# Tuning a minibinder against a pyruvate/ketoisovalerate oxidoreductase domain

The target is a pyruvate/ketoisovalerate oxidoreductase catalytic domain-containing protein from Desulfarculaceae.

Target sequence: MSRLEWQAVVAGVGGQGVLFVSRALSTAVEPKAGSILISEVHGMAQRGGAVVSHLKAGPFSGPLVSPGQADLLLALDPGEAVRNLSYLVEGGWLVVNAPDLDFLSPKARKALASFGARVLTVPAVQLAGQAGARKGANVVLLGAAAAGGALPVSMAELEAAICDGQPRARAEANRKLLALGAEAAAQV

Starting minibinder: SFIEMLEDLVEELYELFDEEELKKELEKLKKEVKEGKKEVILRYKGKNFIIILEVDKKKEEITLTIIF

All structures and binding changes here are computed, and none is confirmed by measurement.

## 1. E61I and T65I

No effect on affinity is expected from E61I with T65I, so the starting design remains the parent. On the binder's third strand, Glu61 rests against target Val41, whereas Ile61 only grazes Val41 and His42. Position 65 stays at the fringe of the target, so the added hydrophobic surface probably finds little to cover.

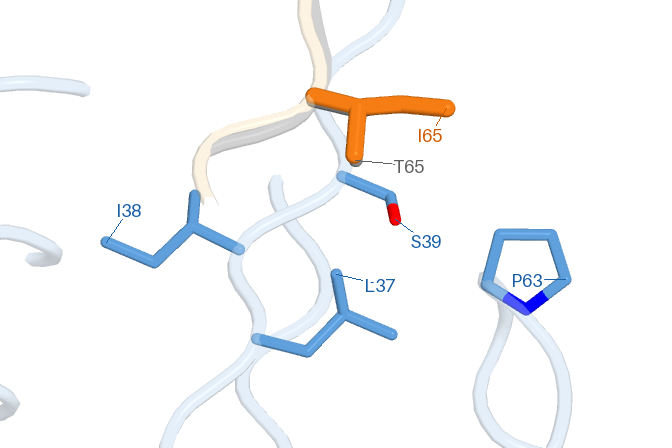
T65I beside target Leu37, Ile38, Ser39 and Pro63, with the old side chain gray, the new one orange and the target's residues blue. Each close-up shows one of several predicted models, with close polar atoms joined by dashes; only those that persist from model to model count as bonds in the text.

## 2. F2Y and E60D

The F2Y, E60D mutant is predicted to be affinity-reducing and is dropped. Both original residues lie against target Met44, and binder Glu60 also forms a backbone hydrogen bond with it. The mutant cannot be placed reliably, so neither replacement can be singled out.

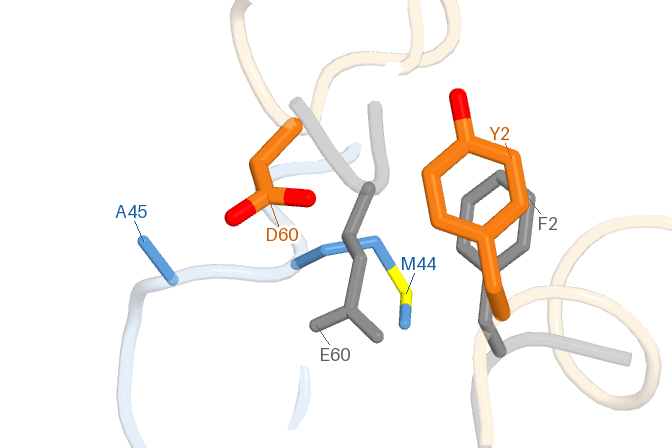
E60D and F2Y with target Met44 and Ala45.

## 3. L16I and E61D

The binder receives L16I and E61D, and a large predicted impairment follows. In the parent, Leu16 of the first helix contacts target Leu19 and Arg23, while Glu61 meets target Val41. Branching near the helix backbone or shortening the strand side chain might spoil these fits, but no dependable model shows which.

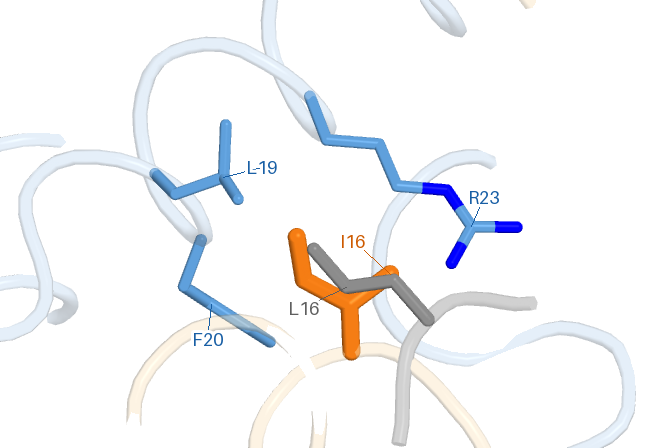
L16I with target Leu19, Phe20 and Arg23.

## 4. L9Y and I67K

With L9Y and I67K, the binder is expected to bind better, and this mutant becomes the parent. On the first helix, Leu9 touches target His42; Tyr9 reaches target Leu19 and Glu40 and hydrogen bonds to the latter. Tyrosine plausibly suits this mixed patch by offering both a ring and a hydroxyl.

Meanwhile, binder Glu12 eases off target Leu19, and Lys67 only brushes target Leu37, where Ile67 sits snugly. The new hydrogen bond may explain the gain, though Tyr9 is not tested alone.

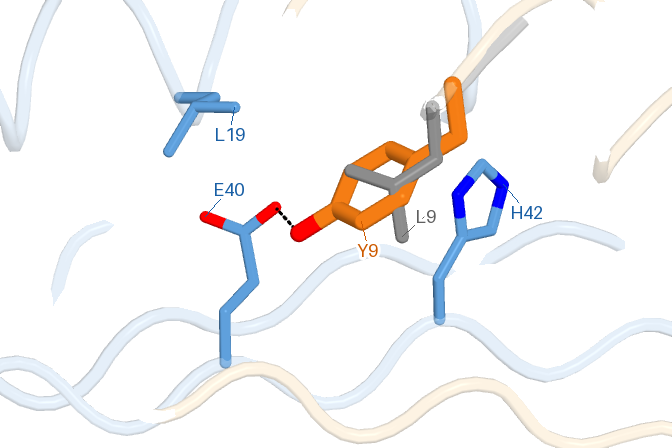
L9Y with target Leu19, Glu40 and His42.

## 5. V10I, K31E and I66V

Set against the parent, the V10I, K31E, I66V mutant shows superior predicted binding, and all three replacements are kept. Helical positions 10 and 31 make no lasting target contact before or after. Val66 keeps the backbone hydrogen bond to target Ile38 but gives up packing against it. These contacts do not explain the gain.

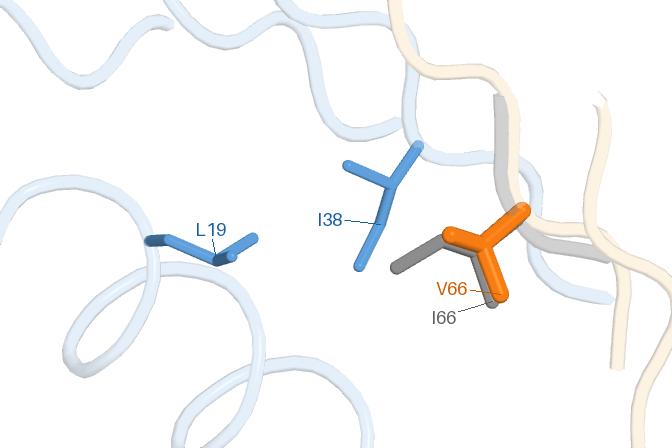
I66V with target Leu19 and Ile38.

## 6. F17N and F68K

The predicted effect of F17N with F68K is strongly detrimental. The parent's loop residue Phe17 leans on target Arg23, and its terminal Phe68 covers target Arg23, Ser26, Ile36 and Ile38. The mutant has no credible bound structure, perhaps because polar side chains substitute poorly for these broad rings.

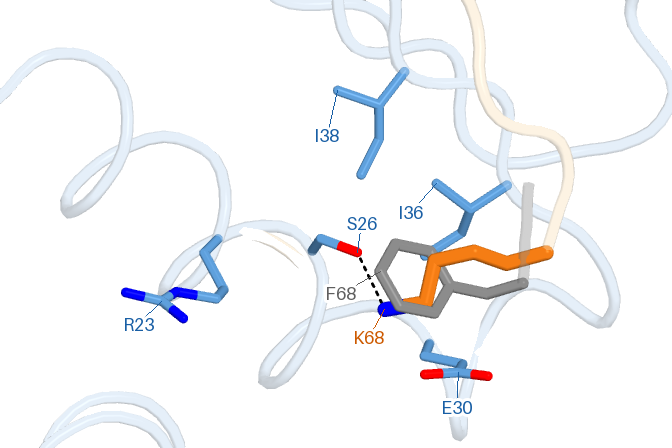
F68K with target Arg23, Ser26, Glu30, Ile36 and Ile38.

## 7. Y9F, E12M and L13F

The Y9F, E12M, L13F mutant is computed to be sharply affinity-reducing. All three helix positions face target Leu19 in the parent. Phe9 lacks the hydroxyl for bonding to target Glu40, and Phe13 may crowd the interface, but both explanations are inferences without a reliable model of the complex.

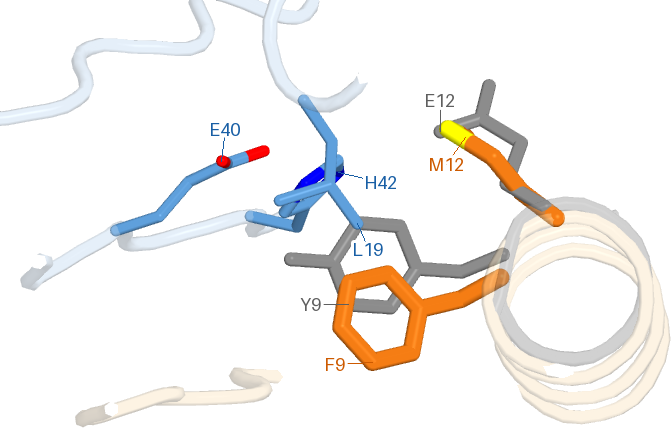
Y9F and E12M with target Leu19, Glu40 and His42.

## 8. E12L and L16W

Changing the binder by E12L and L16W brings severe predicted impairment, with no convincing placement on the target. The parent's Glu12 only skims target Leu19, but its Leu16 nestles among target Leu19, Phe20 and Arg23. That site may need leucine's particular shape, since the Ile16 mutant also fares badly, though each carries another replacement.

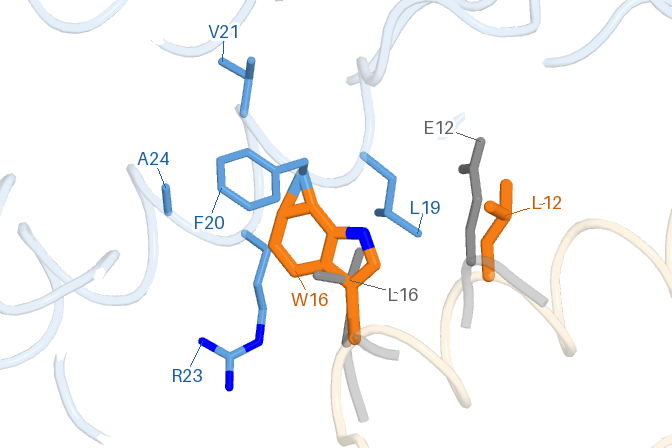
L16W and E12L with target Leu19, Phe20 and Arg23.

## 9. E61Y and L64V

If E61Y and L64V are made, the binder is expected to bind far worse. The parent's Leu64 contacts target Leu19 while its backbone pairs with target Glu40. Valine may fall short of Leu19, or Tyr61 may fit poorly by target Val41; the mutant's position is too uncertain to tell.

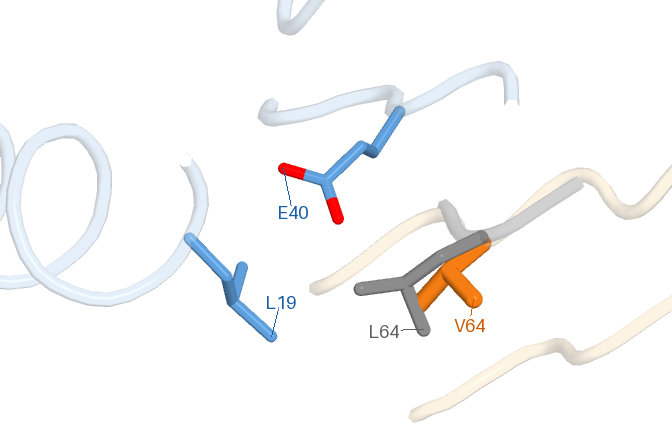
L64V with target Leu19 and Glu40.

## 10. M5L and L64N

Compared with the parent, the M5L, L64N mutant is far inferior in predicted binding and yields no trustworthy complex. Binder Met5 lies along target His42 and Gly43, a fit that branched leucine may not reproduce. Asn64 puts a polar amide where leucine meets target Leu19, probably sacrificing hydrophobic packing.

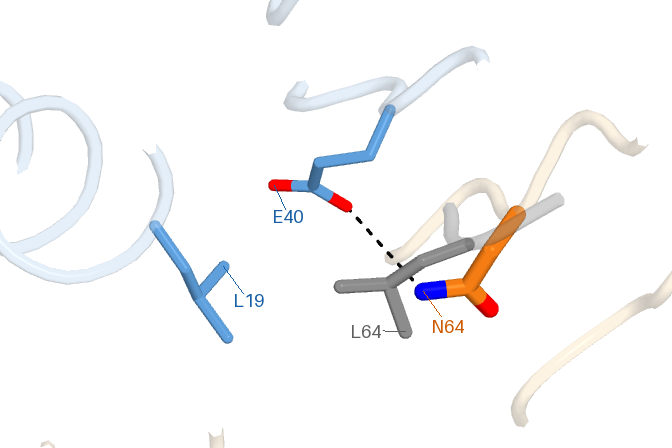
L64N with target Leu19 and Glu40.

## 11. D8N and E12I

The computed effect of D8N with E12I on affinity is highly detrimental. Binder position 8 has no persistent target contact in either form, and Ile12 grazes target Leu19 just as Glu12 does. Two negative charges disappear from the helix, but the contacts leave the loss unexplained.

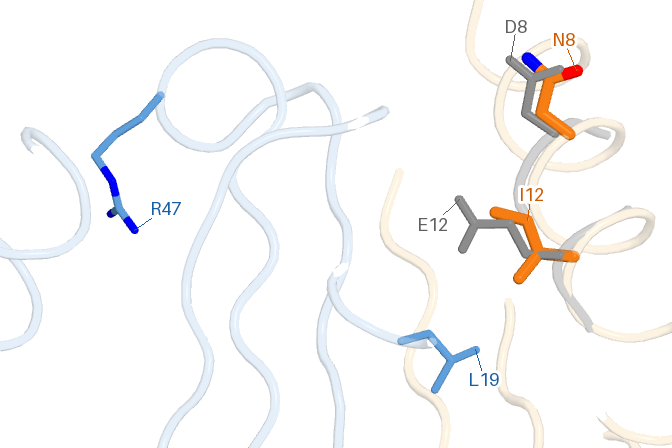
E12I and D8N with target Leu19 and Arg47.

## 12. D8S, V66I and F68L

Prediction classes the D8S, V66I, F68L mutant as affinity-reducing. Ser8 makes no regular contact, and Ile66 regains packing against target Ile38. Leu68 keeps its packing and backbone bond with target Ile36 and picks up Glu30, but loses Arg23, Ser26 and Ile38. Losing the ring's coverage is one plausible cause.

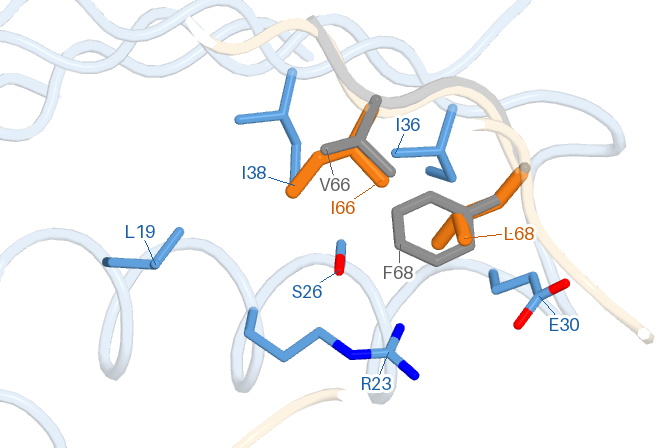
F68L and V66I with target Leu19, Arg23, Ser26, Glu30, Ile36 and Ile38.

## 13. F17Y, I62L and F68S

The binder takes F17Y, I62L and F68S, and predicted binding is greatly impaired. The parent's Phe17 meets target Arg23, and its Ile62 pairs backbones with target His42. Ser68 is too small to span the patch beneath Phe68, which may matter most, although no clear bound arrangement emerges to support this.

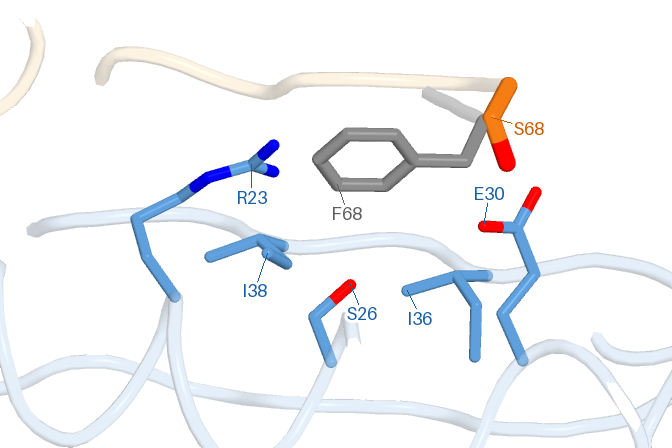
F68S with target Arg23, Ser26, Glu30, Ile36 and Ile38.

## 14. D8P, F17I and E61Y

Given D8P, F17I and E61Y, the binder is expected to bind much worse, and its placement is unresolved. Proline lacks the backbone NH that a helix relies on, so Pro8 could distort the first helix. The other replacements alter side chains that touch target Arg23 and Val41, and may also contribute.

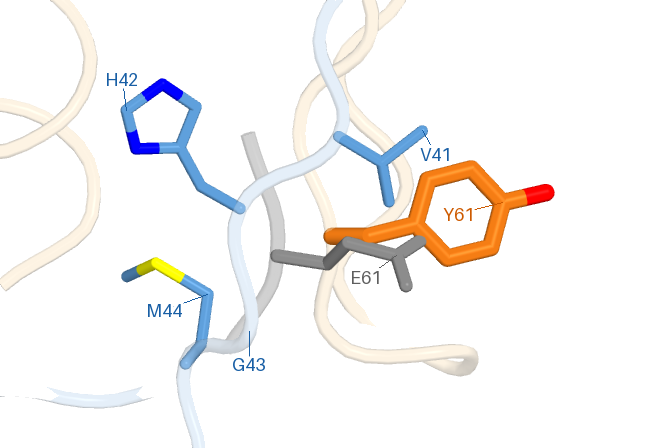
E61Y with target Val41, His42, Gly43 and Met44.

## 15. L13I and I41T

Against the parent, still mutant 5, the L13I, I41T mutant has superior predicted binding and takes its place. Ile13 touches target Leu19 more lightly than Leu13 does, and binder position 41, on the first strand, has no sustained target contact either way. The contacts offer no evident reason for the improvement.

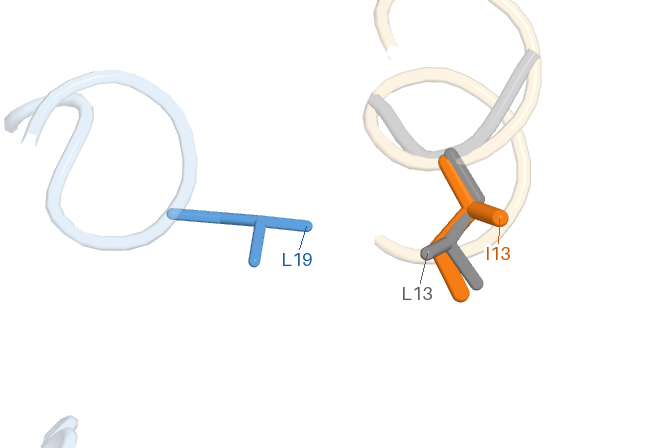
L13I with target Leu19.

## 16. Y9I and V66A

The expected effect of Y9I with V66A is strongly detrimental. Ile9 retains target His42 but loses Leu19 and Glu40, including the hydrogen bond. Binder Glu12 settles back onto target Leu19, near the like charge of target Glu40, while Ala66 keeps its backbone bond. This largely reverses the contact changes of mutant 4 and suggests that Tyr9 matters, though Ala66 may share the blame.

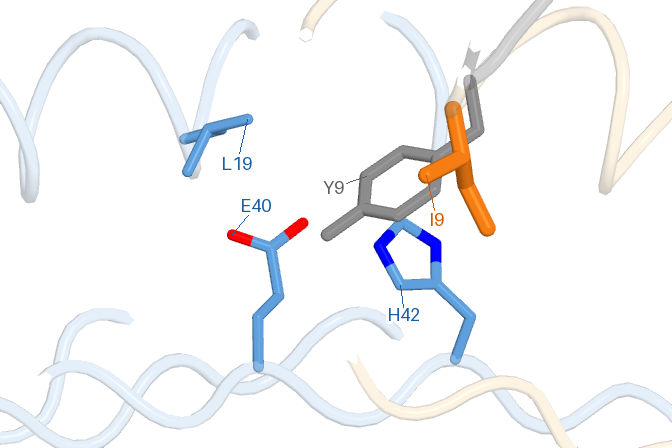
Y9I with target Leu19, Glu40 and His42.

## 17. I51M and T63V

The I51M, T63V mutant is predicted to be affinity-enhancing and is kept. Binder Thr63 only brushes target Glu40 and Val41, whereas Val63 sits firmly against Val41. Trading a hydroxyl for a methyl plausibly suits that nonpolar neighbour. Position 51, on the second strand, makes no stable target contact, but Met51 could help indirectly.

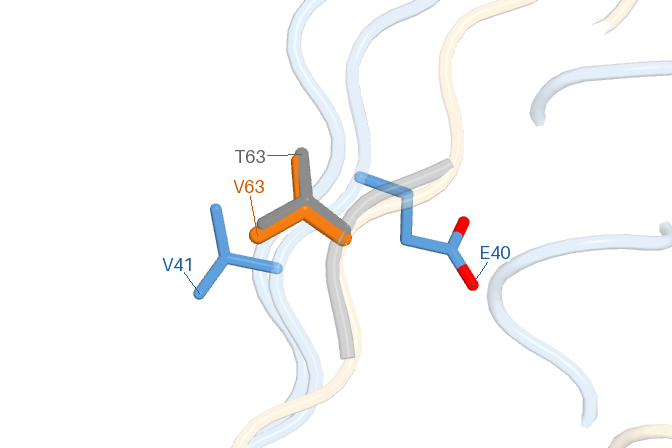
T63V with target Glu40 and Val41.

## What this target wants from a binder

Mutant 17 is the best design, with a confidently modelled interface and far better predicted binding than the start. It carries L9Y, V10I, L13I, K31E, I41T, I51M, T63V, I66V and I67K.

Final sequence: SFIEMLEDYIEEIYELFDEEELKKELEKLKEEVKEGKKEVTLRYKGKNFIMILEVDKKKEEIVLTVKF

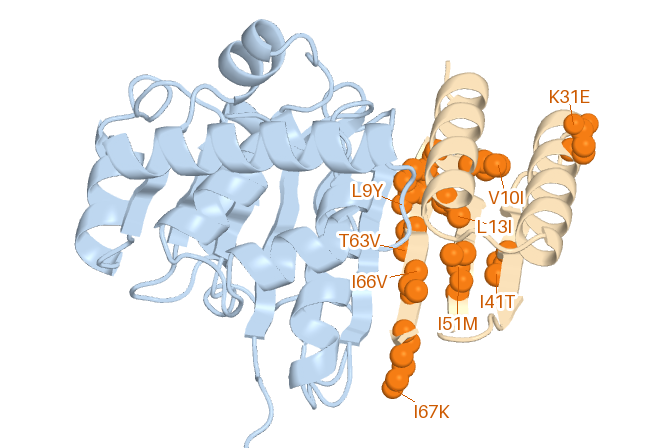
The final complex, with the target pale blue, the binder pale orange and side chains that differ from the start as orange spheres.

The predictions favor a binder strand whose positions 60, 62, 64, 66 and 68 pair backbones with target Met44, His42, Glu40, Ile38 and Ile36. Along it, they favor nonpolar side chains: valine at 63 against target Val41, leucine at 64 against target Leu19, valine at 66, and phenylalanine at 68 across target Arg23, Ser26, Ile36 and Ile38.

On the first helix, they favor tyrosine at 9, hydrogen bonded to target Glu40, and leucine at 16 among target Leu19, Phe20 and Arg23. The final model also has binder Met5 against target His42 and Met44, binder Phe17 against target Arg23, and a salt bridge from binder Glu15 to target Arg170.

They disfavor removing the ring at 68, shortening Leu64, putting proline in the first helix, or replacing Tyr9, Glu12, Leu16 or Phe17. Every mutant combines replacements, so each preference for a single position remains an inference.